# A minibinder for a DUF2007 domain, change by change

We start with a 93-residue minibinder whose strands and loops rest against its target, a DUF2007 domain-containing protein from Mucorineae, or possibly one domain of it.

Target sequence: MPSLNNTEPTTPAAPNDMTIAECYDRLETFLNKYPEIKQFKVEDDRHGMGLISTFQSSPVHAINVRLNQRVIRNFMLNNGFEAENEEILSRK

Starting binder: LHVVFDKSYLRRLARVIRKALRKGEDVEEKVLKAFPGVSVEVKRKKDGYLVVYVYEKGKSYASSDHVAVFVNEKDPDNLAIILNGEEVELDDQ

The predicted pose of the binder on its target:
Amino acid sequence: MPSLNNTEPTTPAAPNDMTIAECYDRLETFLNKYPEIKQFKVEDDRHGMGLISTFQSSPVHAINVRLNQRVIRNFMLNNGFEAENEEILSRK
Amino acid sequence: LHVVFDKSYLRRLARVIRKALRKGEDVEEKVLKAFPGVSVEVKRKKDGYLVVYVYEKGKSYASSDHVAVFVNEKDPDNLAIILNGEEVELDDQ
């Protein structure tokens, strides 16, 4: 139903325009892309964003989503992670 | 001035940041010098990581194309580039 046929150039949209569902999709995709990574760091970032990273890996990987730390933590806790501290979550 | 964050730009940005960190230089100063037309912000984390935020001067970070470089200060070859919230892989080697 929201399918519009438009010819506008595709350029990256500012993250501010992400829906909640898109934020959760990006987060879930990221976590599933690195199943071998046990621990992730979740932090508040600038501009109402959260930063999720594989902080100990080489190479390091990271994304932003328009969800704050608390919301990201809660999602991960409900999806097979446990908290080591305020910022670090580990796969169960 | 119109800034385009294509892969060539991002590779140059990564090189400038890595070089500044390896030499113990001010990252904000070096990036501003090398890339006219951008605003730069640096946030230092407790765990030795930096986040370097880059966006067009005169624009807001949130409403424009924007870059965050997440980099290990002690191992600056180890970095991630985030363009508009998505990680970009730089395939230069």

In the middle of the interface, binder F70, A80 and I82 cover a patch that includes target L51, V60, A62 and I63. On one side, binder E41, K45 and D47 form salt bridges with target R46, E43 and K41, respectively. On the other, the loop carrying binder G85, E86 and E87 meets target R26, H61 and N64.

Every structure here is a computer model, and every verdict on binding is a prediction from the modelled interface, not a measurement. We compare each design with the running best, initially the starting binder.

## Design 1: position 87

We begin with E to R at position 87. The binder's glutamate lies against target H61 and hydrogen-bonds to it.

Predicted affinity falls sharply, and the model can no longer place the binder reliably. A long, positive side chain probably makes a poor substitute for the acid beside this histidine.

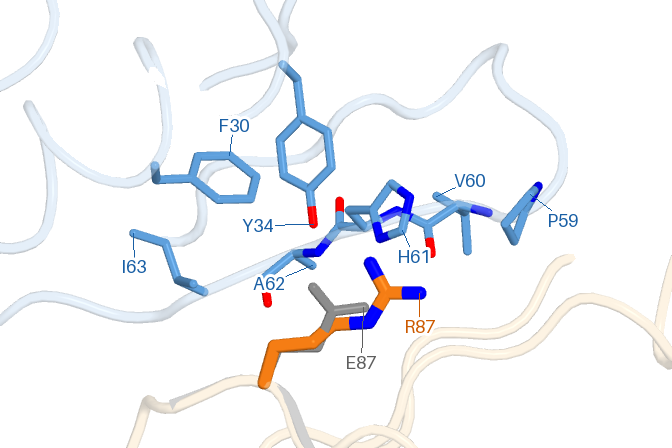
E to R at position 87, overlaid on the earlier pose near target Y34 and H61, with the old side chain gray, the new one orange and target residues blue. In every panel, a dashed line is a polar contact in that particular model; the text follows the consensus of the predictions, so the two can differ.

## Design 2: position 89

Next is E to Q at position 89, where the binder's glutamate only grazes target K33.

Predicted affinity holds about level, so we keep the starting binder. The glutamine finds no lasting partner, while binder H66 picks up target N16. In this pose, the charge seems to matter little.

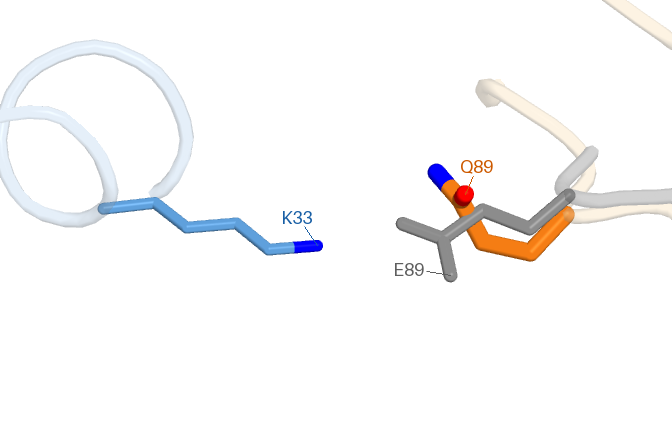
E to Q at position 89, beside target K33.

## Design 3: positions 47 and 79

Here we have D to I at position 47 and L to A at position 79. The aspartate pairs with target K41, and the leucine brushes target V60.

Together they are expected to hurt badly, and no dependable pose emerges. Isoleucine cannot form the salt bridge, a plausible cause, though we cannot separate the changes.

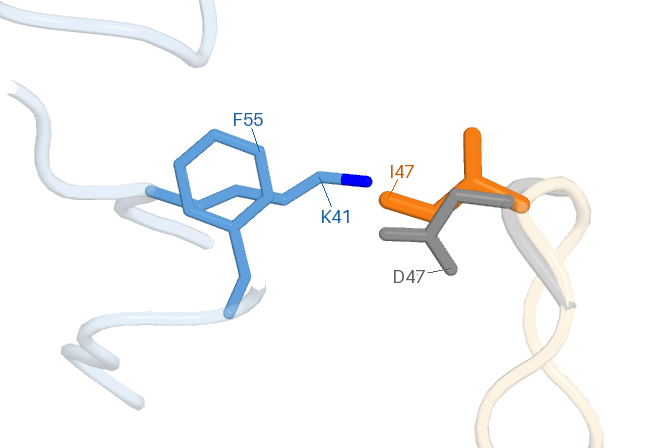
D to I at position 47, with target K41 and F55.

## Design 4: position 61

Now take Y to R at position 61, a binder loop residue resting on target H47.

The result is a steep drop in predicted affinity. Arginine makes no persistent contact, and binder E41 and Y53 lose their links to target R46 and D45, respectively. The ring may help seat this whole edge.

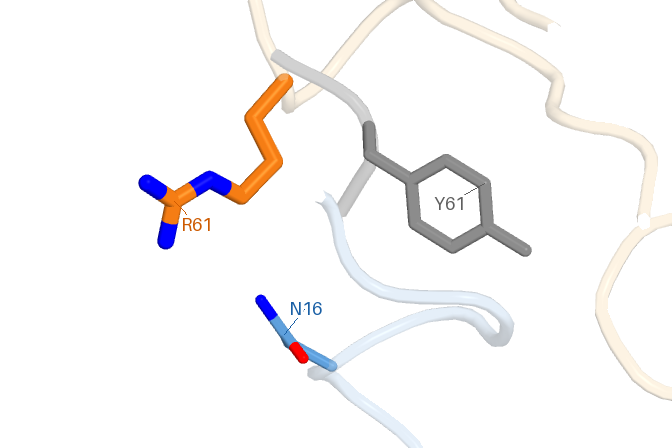
Y to R at position 61 near target N16, with the old binder overlaid on the new pose.

## Design 5: positions 41, 79 and 80

This design combines E to D at position 41, L to V at position 79 and A to Q at position 80. The glutamate bridges to target R46, the leucine skims target V60, and the alanine nestles against target V60 and H61.

Predicted affinity falls a long way, and the binder's placement becomes uncertain. The shorter acid might miss its partner, or the glutamine might crowd the interface.

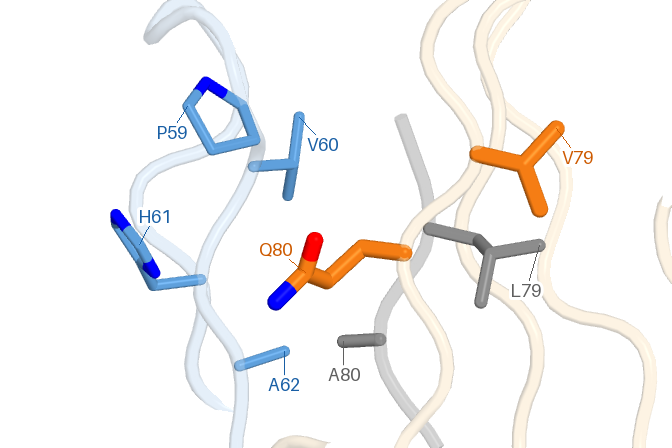
L to V at position 79 and A to Q at position 80, with target P59 through A62.

## Design 6: position 70

Consider F to L at position 70. This ring, on the binder's third strand, presses on target L51, S53, V60 and A62.

The change is expected to help greatly, and it enters the running best. Leucine only brushes target S53, V60 and A62, but binder Y61 now reaches target R46, and binder E89 forms a salt bridge with target K33. Perhaps a smaller hydrophobic side chain lets the surrounding surfaces settle together.

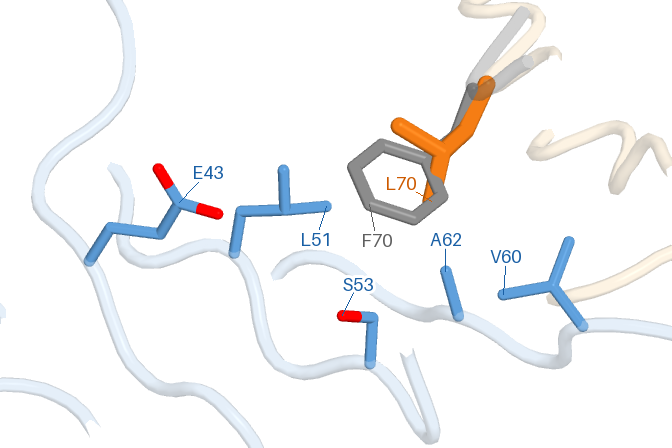
F to L at position 70, facing target L51, S53, V60 and A62.

## Design 7: position 80

We turn to A to R at position 80, where the binder's methyl group sits against target V60 and H61.

Predicted affinity plunges, leaving no trustworthy pose. Probably there is too little room for a long, charged side chain, and crowding would also fit the earlier glutamine result.

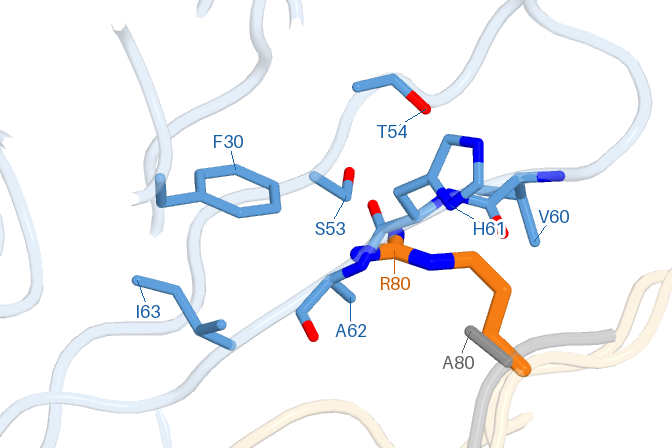
A to R at position 80, overlaid on the earlier pose near target V60, H61 and A62.

## Design 8: positions 7, 79 and 89

Here come K to L at position 7, L to A at position 79 and E to I at position 89. The lysine has no regular target partner, the leucine grazes target V60, and the glutamate pairs with target K33.

Predicted affinity rises, and all three changes carry forward. Binder L7 still has no stable contact, A79 skims target V60, and I89 trades the salt bridge for a faint touch on target Y34 and H61. These contacts do not explain the gain. Still, alanine is tolerated at position 79, which casts suspicion on the loss of binder D47 in design 3.

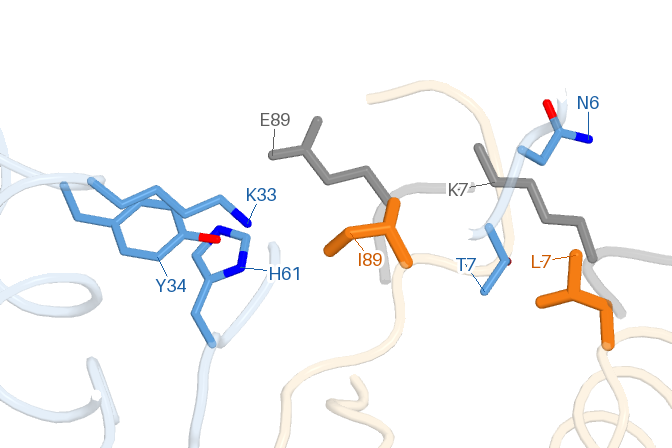
K to L at position 7 and E to I at position 89, with target N6, T7, K33, Y34 and H61.

## Design 9: positions 62 and 84

Next are A to N at position 62 and N to F at position 84. The alanine contacts target H47, and the asparagine's backbone hydrogen-bonds to target R26.

This pair is expected to hurt. Binder F84 keeps the backbone bond and adds target P12, but binder N62 hardly reaches target N16 and H47. Binder E87 gains target Y34, while Y49 loses its packing on target F55 and N78 its bond to target S57. Those losses may outweigh the additions.

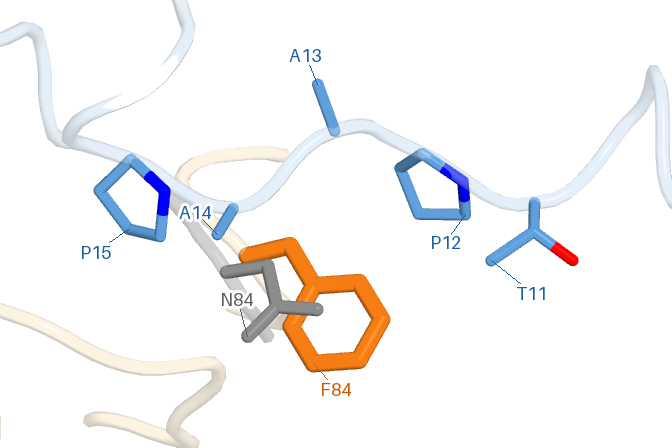
N to F at position 84, alongside target T11 through P15.

## Design 10: position 45

Now we reverse a charge, with K to D at position 45. The binder's lysine pairs with target E43 but also lies near the positive target K41.

Down goes predicted affinity, by a wide margin. The aspartate bridges to target K41 and now sits near the negative target E43. The pose shifts, and despite some new contacts, binder Y53 loses its bond to target D45 and its packing on target R46. Switching partners apparently pulls this edge out of register.

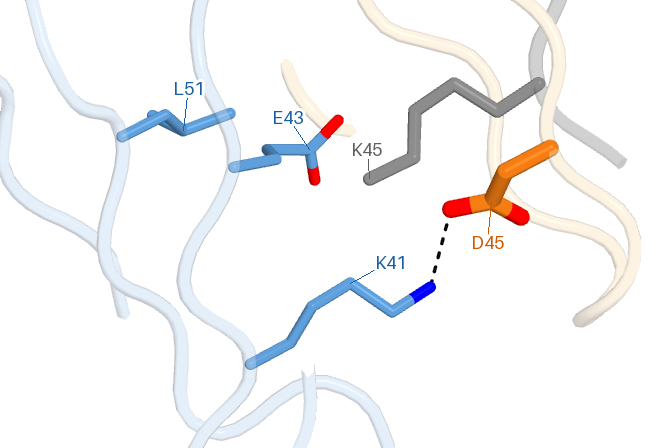
K to D at position 45, with target K41, E43 and L51.

## Design 11: positions 41 and 47

We pair E to R at position 41 with D to E at position 47. The original acids bridge to target R46 and K41, respectively, with the aspartate also near target E43.

Predicted affinity drops heavily, and the model settles on no convincing arrangement. Arginine facing arginine is a likely problem, although the longer acid could contribute.

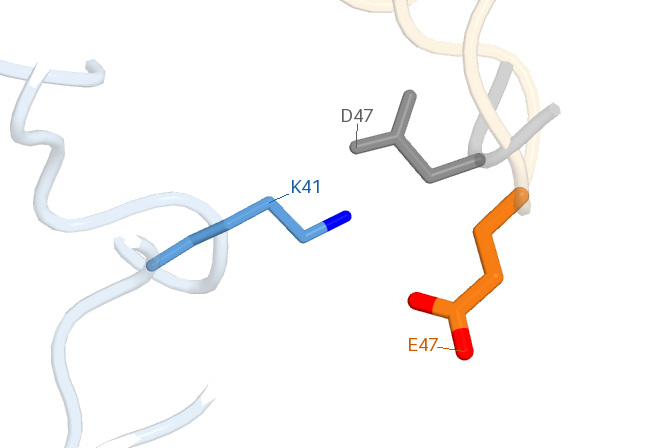
D to E at position 47, beside target K41.

## Design 12: positions 62 and 78

This time it is A to M at position 62 and N to D at position 78. The alanine rests on target H47. The asparagine lies along target S58, P59 and V60 and hydrogen-bonds to the backbone of target S57 and V60.

The combination is expected to help and becomes the running best. Methionine spreads across target P15, N16, H47 and M49, while aspartate retains only the V60 contacts. Binder L70 closes onto target V60, and binder Y49 releases target F55. The flexible, nonpolar methionine plausibly fills spare space, but neither change is tested alone.

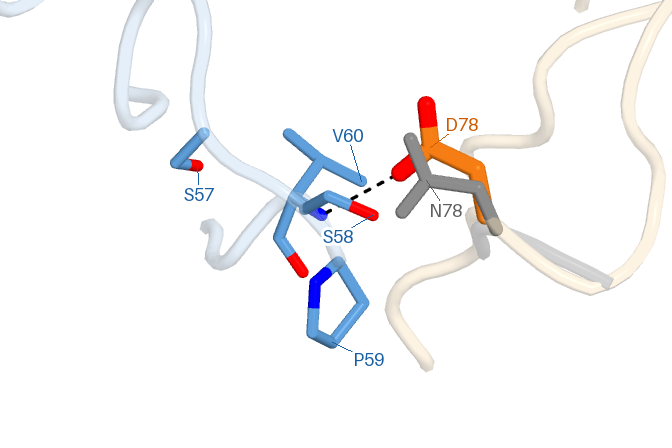
N to D at position 78, along target S57 through V60.

## Design 13: positions 45 and 78

Take K to M at position 45 and D to N at position 78. The lysine bridges to target E43, near target K41, and the aspartate touches target V60 and bonds to its backbone.

Predicted affinity falls steeply. Methionine lies against target E43 without a salt bridge, while asparagine keeps the V60 contacts and adds target P59. Binder Y49 regains its bond to target F55, but Y61 leaves target R46 and L70 leaves target V60. The missing charge pair may matter, though the asparagine could share responsibility.

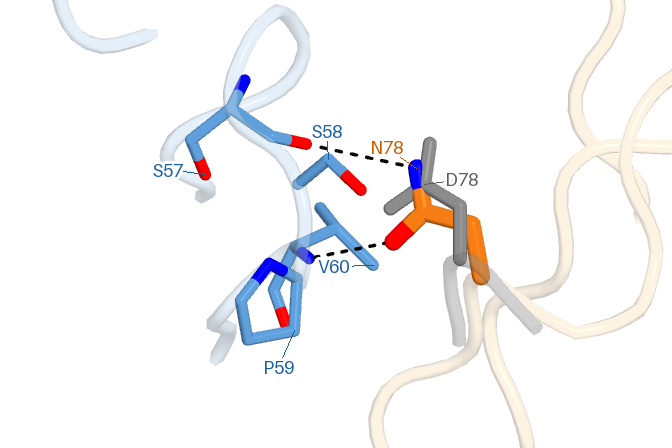
D to N at position 78, along target S57 through V60.

## Design 14: positions 49 and 87

Here we make Y to H at position 49 and E to K at position 87. The tyrosine leans on target V60. The glutamate now bridges to target K33 and both touches and hydrogen-bonds to target Y34 and H61.

These changes are expected to hurt severely, and the pose is no longer well defined. A lysine facing target K33 would be repelled, though the histidine's share is unknown.

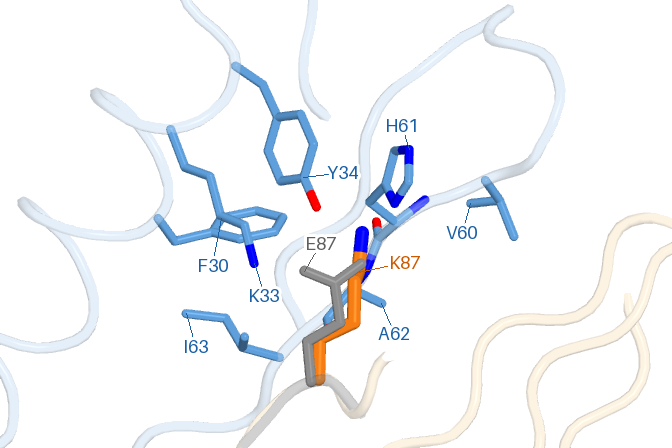
E to K at position 87, overlaid on the earlier pose near target K33, Y34 and H61.

## Design 15: position 87

What about E to Y at position 87, replacing the acid that links target K33, Y34 and H61?

Predicted affinity falls far, with no reliable docking. Tyrosine is neutral, so repulsion alone cannot explain the results at this position. The site seems to need glutamate's charge, its size, or both.

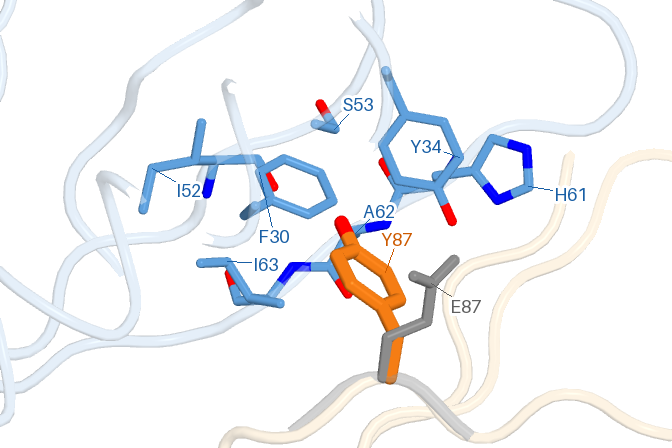
E to Y at position 87, overlaid on the earlier pose near target F30, Y34 and H61.

## Design 16: positions 41, 53 and 61

We combine E to V at position 41, Y to L at position 53 and Y to F at position 61. All three original residues contact target R46. Binder Y53 also touches and hydrogen-bonds to target D45, and binder Y61 rests on target H47.

The set is expected to hurt. None of the replacements holds a contact, and binder M62 loses target H47. Stripping away the polar groups probably loosens this charged edge.

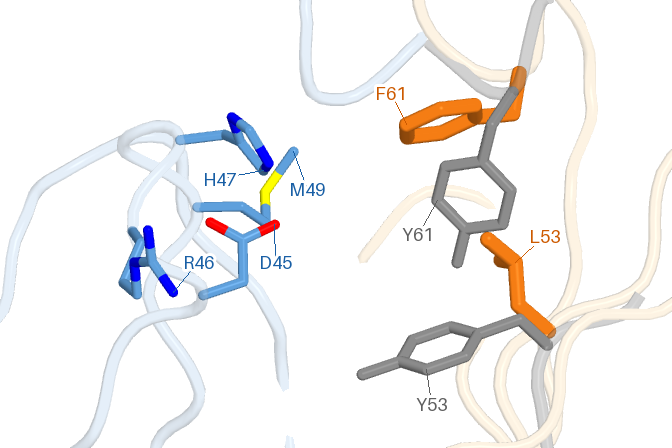
Y to L at position 53 and Y to F at position 61, with target D45, R46, H47 and M49.

## Design 17: positions 41, 62 and 79

Now consider E to N at position 41, M to Q at position 62 and A to F at position 79. The glutamate pairs with target R46, the methionine covers target P15, N16, H47 and M49, and the alanine skirts target P59 and V60.

Predicted affinity falls. Asparagine has no consistent partner, glutamine only grazes target A14, N16 and R66, and phenylalanine remains peripheral. Binder I82 gains target N64, but Y53 loses target D45 and Y61 loses target R46. Losing either the salt bridge or the methionine's packing could account for the decline.

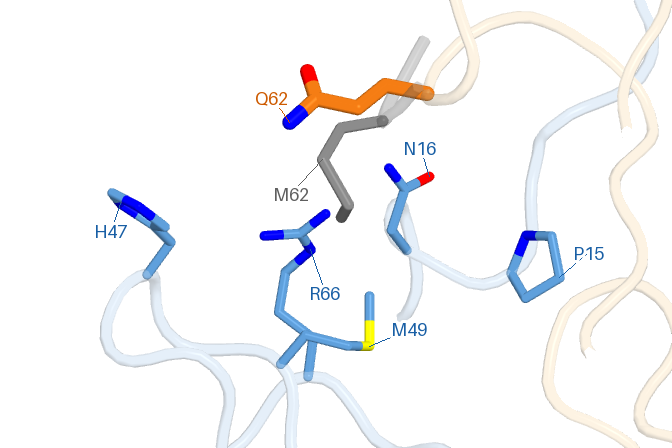
M to Q at position 62, among target P15, N16, H47, M49 and R66.

## What this target wants from a binder

The overall best is design 12, with a confidently modelled interface and far higher predicted affinity than the start. It carries L7, M62, L70, D78, A79 and I89.

Final binder: LHVVFDLSYLRRLARVIRKALRKGEDVEEKVLKAFPGVSVEVKRKKDGYLVVYVYEKGKSYMSSDHVAVLVNEKDPDDAAIILNGEEVILDDQ

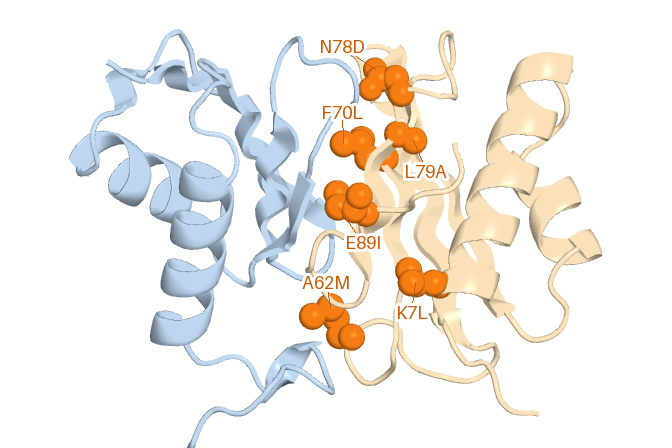
The final complex, with the target pale blue, the binder pale orange and side chains that differ from the start as orange spheres.

In the middle, the predictions favor modest hydrophobic side chains: leucine over phenylalanine at binder position 70, and a small alanine at 80 against target V60 and H61. Binder I82 and the backbone bonds of N84 and G85 are also part of the interface, though I82 and G85 are never varied.

Around that middle, they favor matched charges: binder E87 for target K33, Y34 and H61, and binder K45 for target E43. Changes made in combination also support binder E41 for target R46 and D47 for target K41. Near target D45, R46 and H47, they favor tyrosines at binder positions 53 and 61. Methionine at 62 and aspartate at 78 are favored as a pair.

The predictions argue against long side chains at binder position 80, reversed charges at the salt bridges, and replacing the glutamate at 87.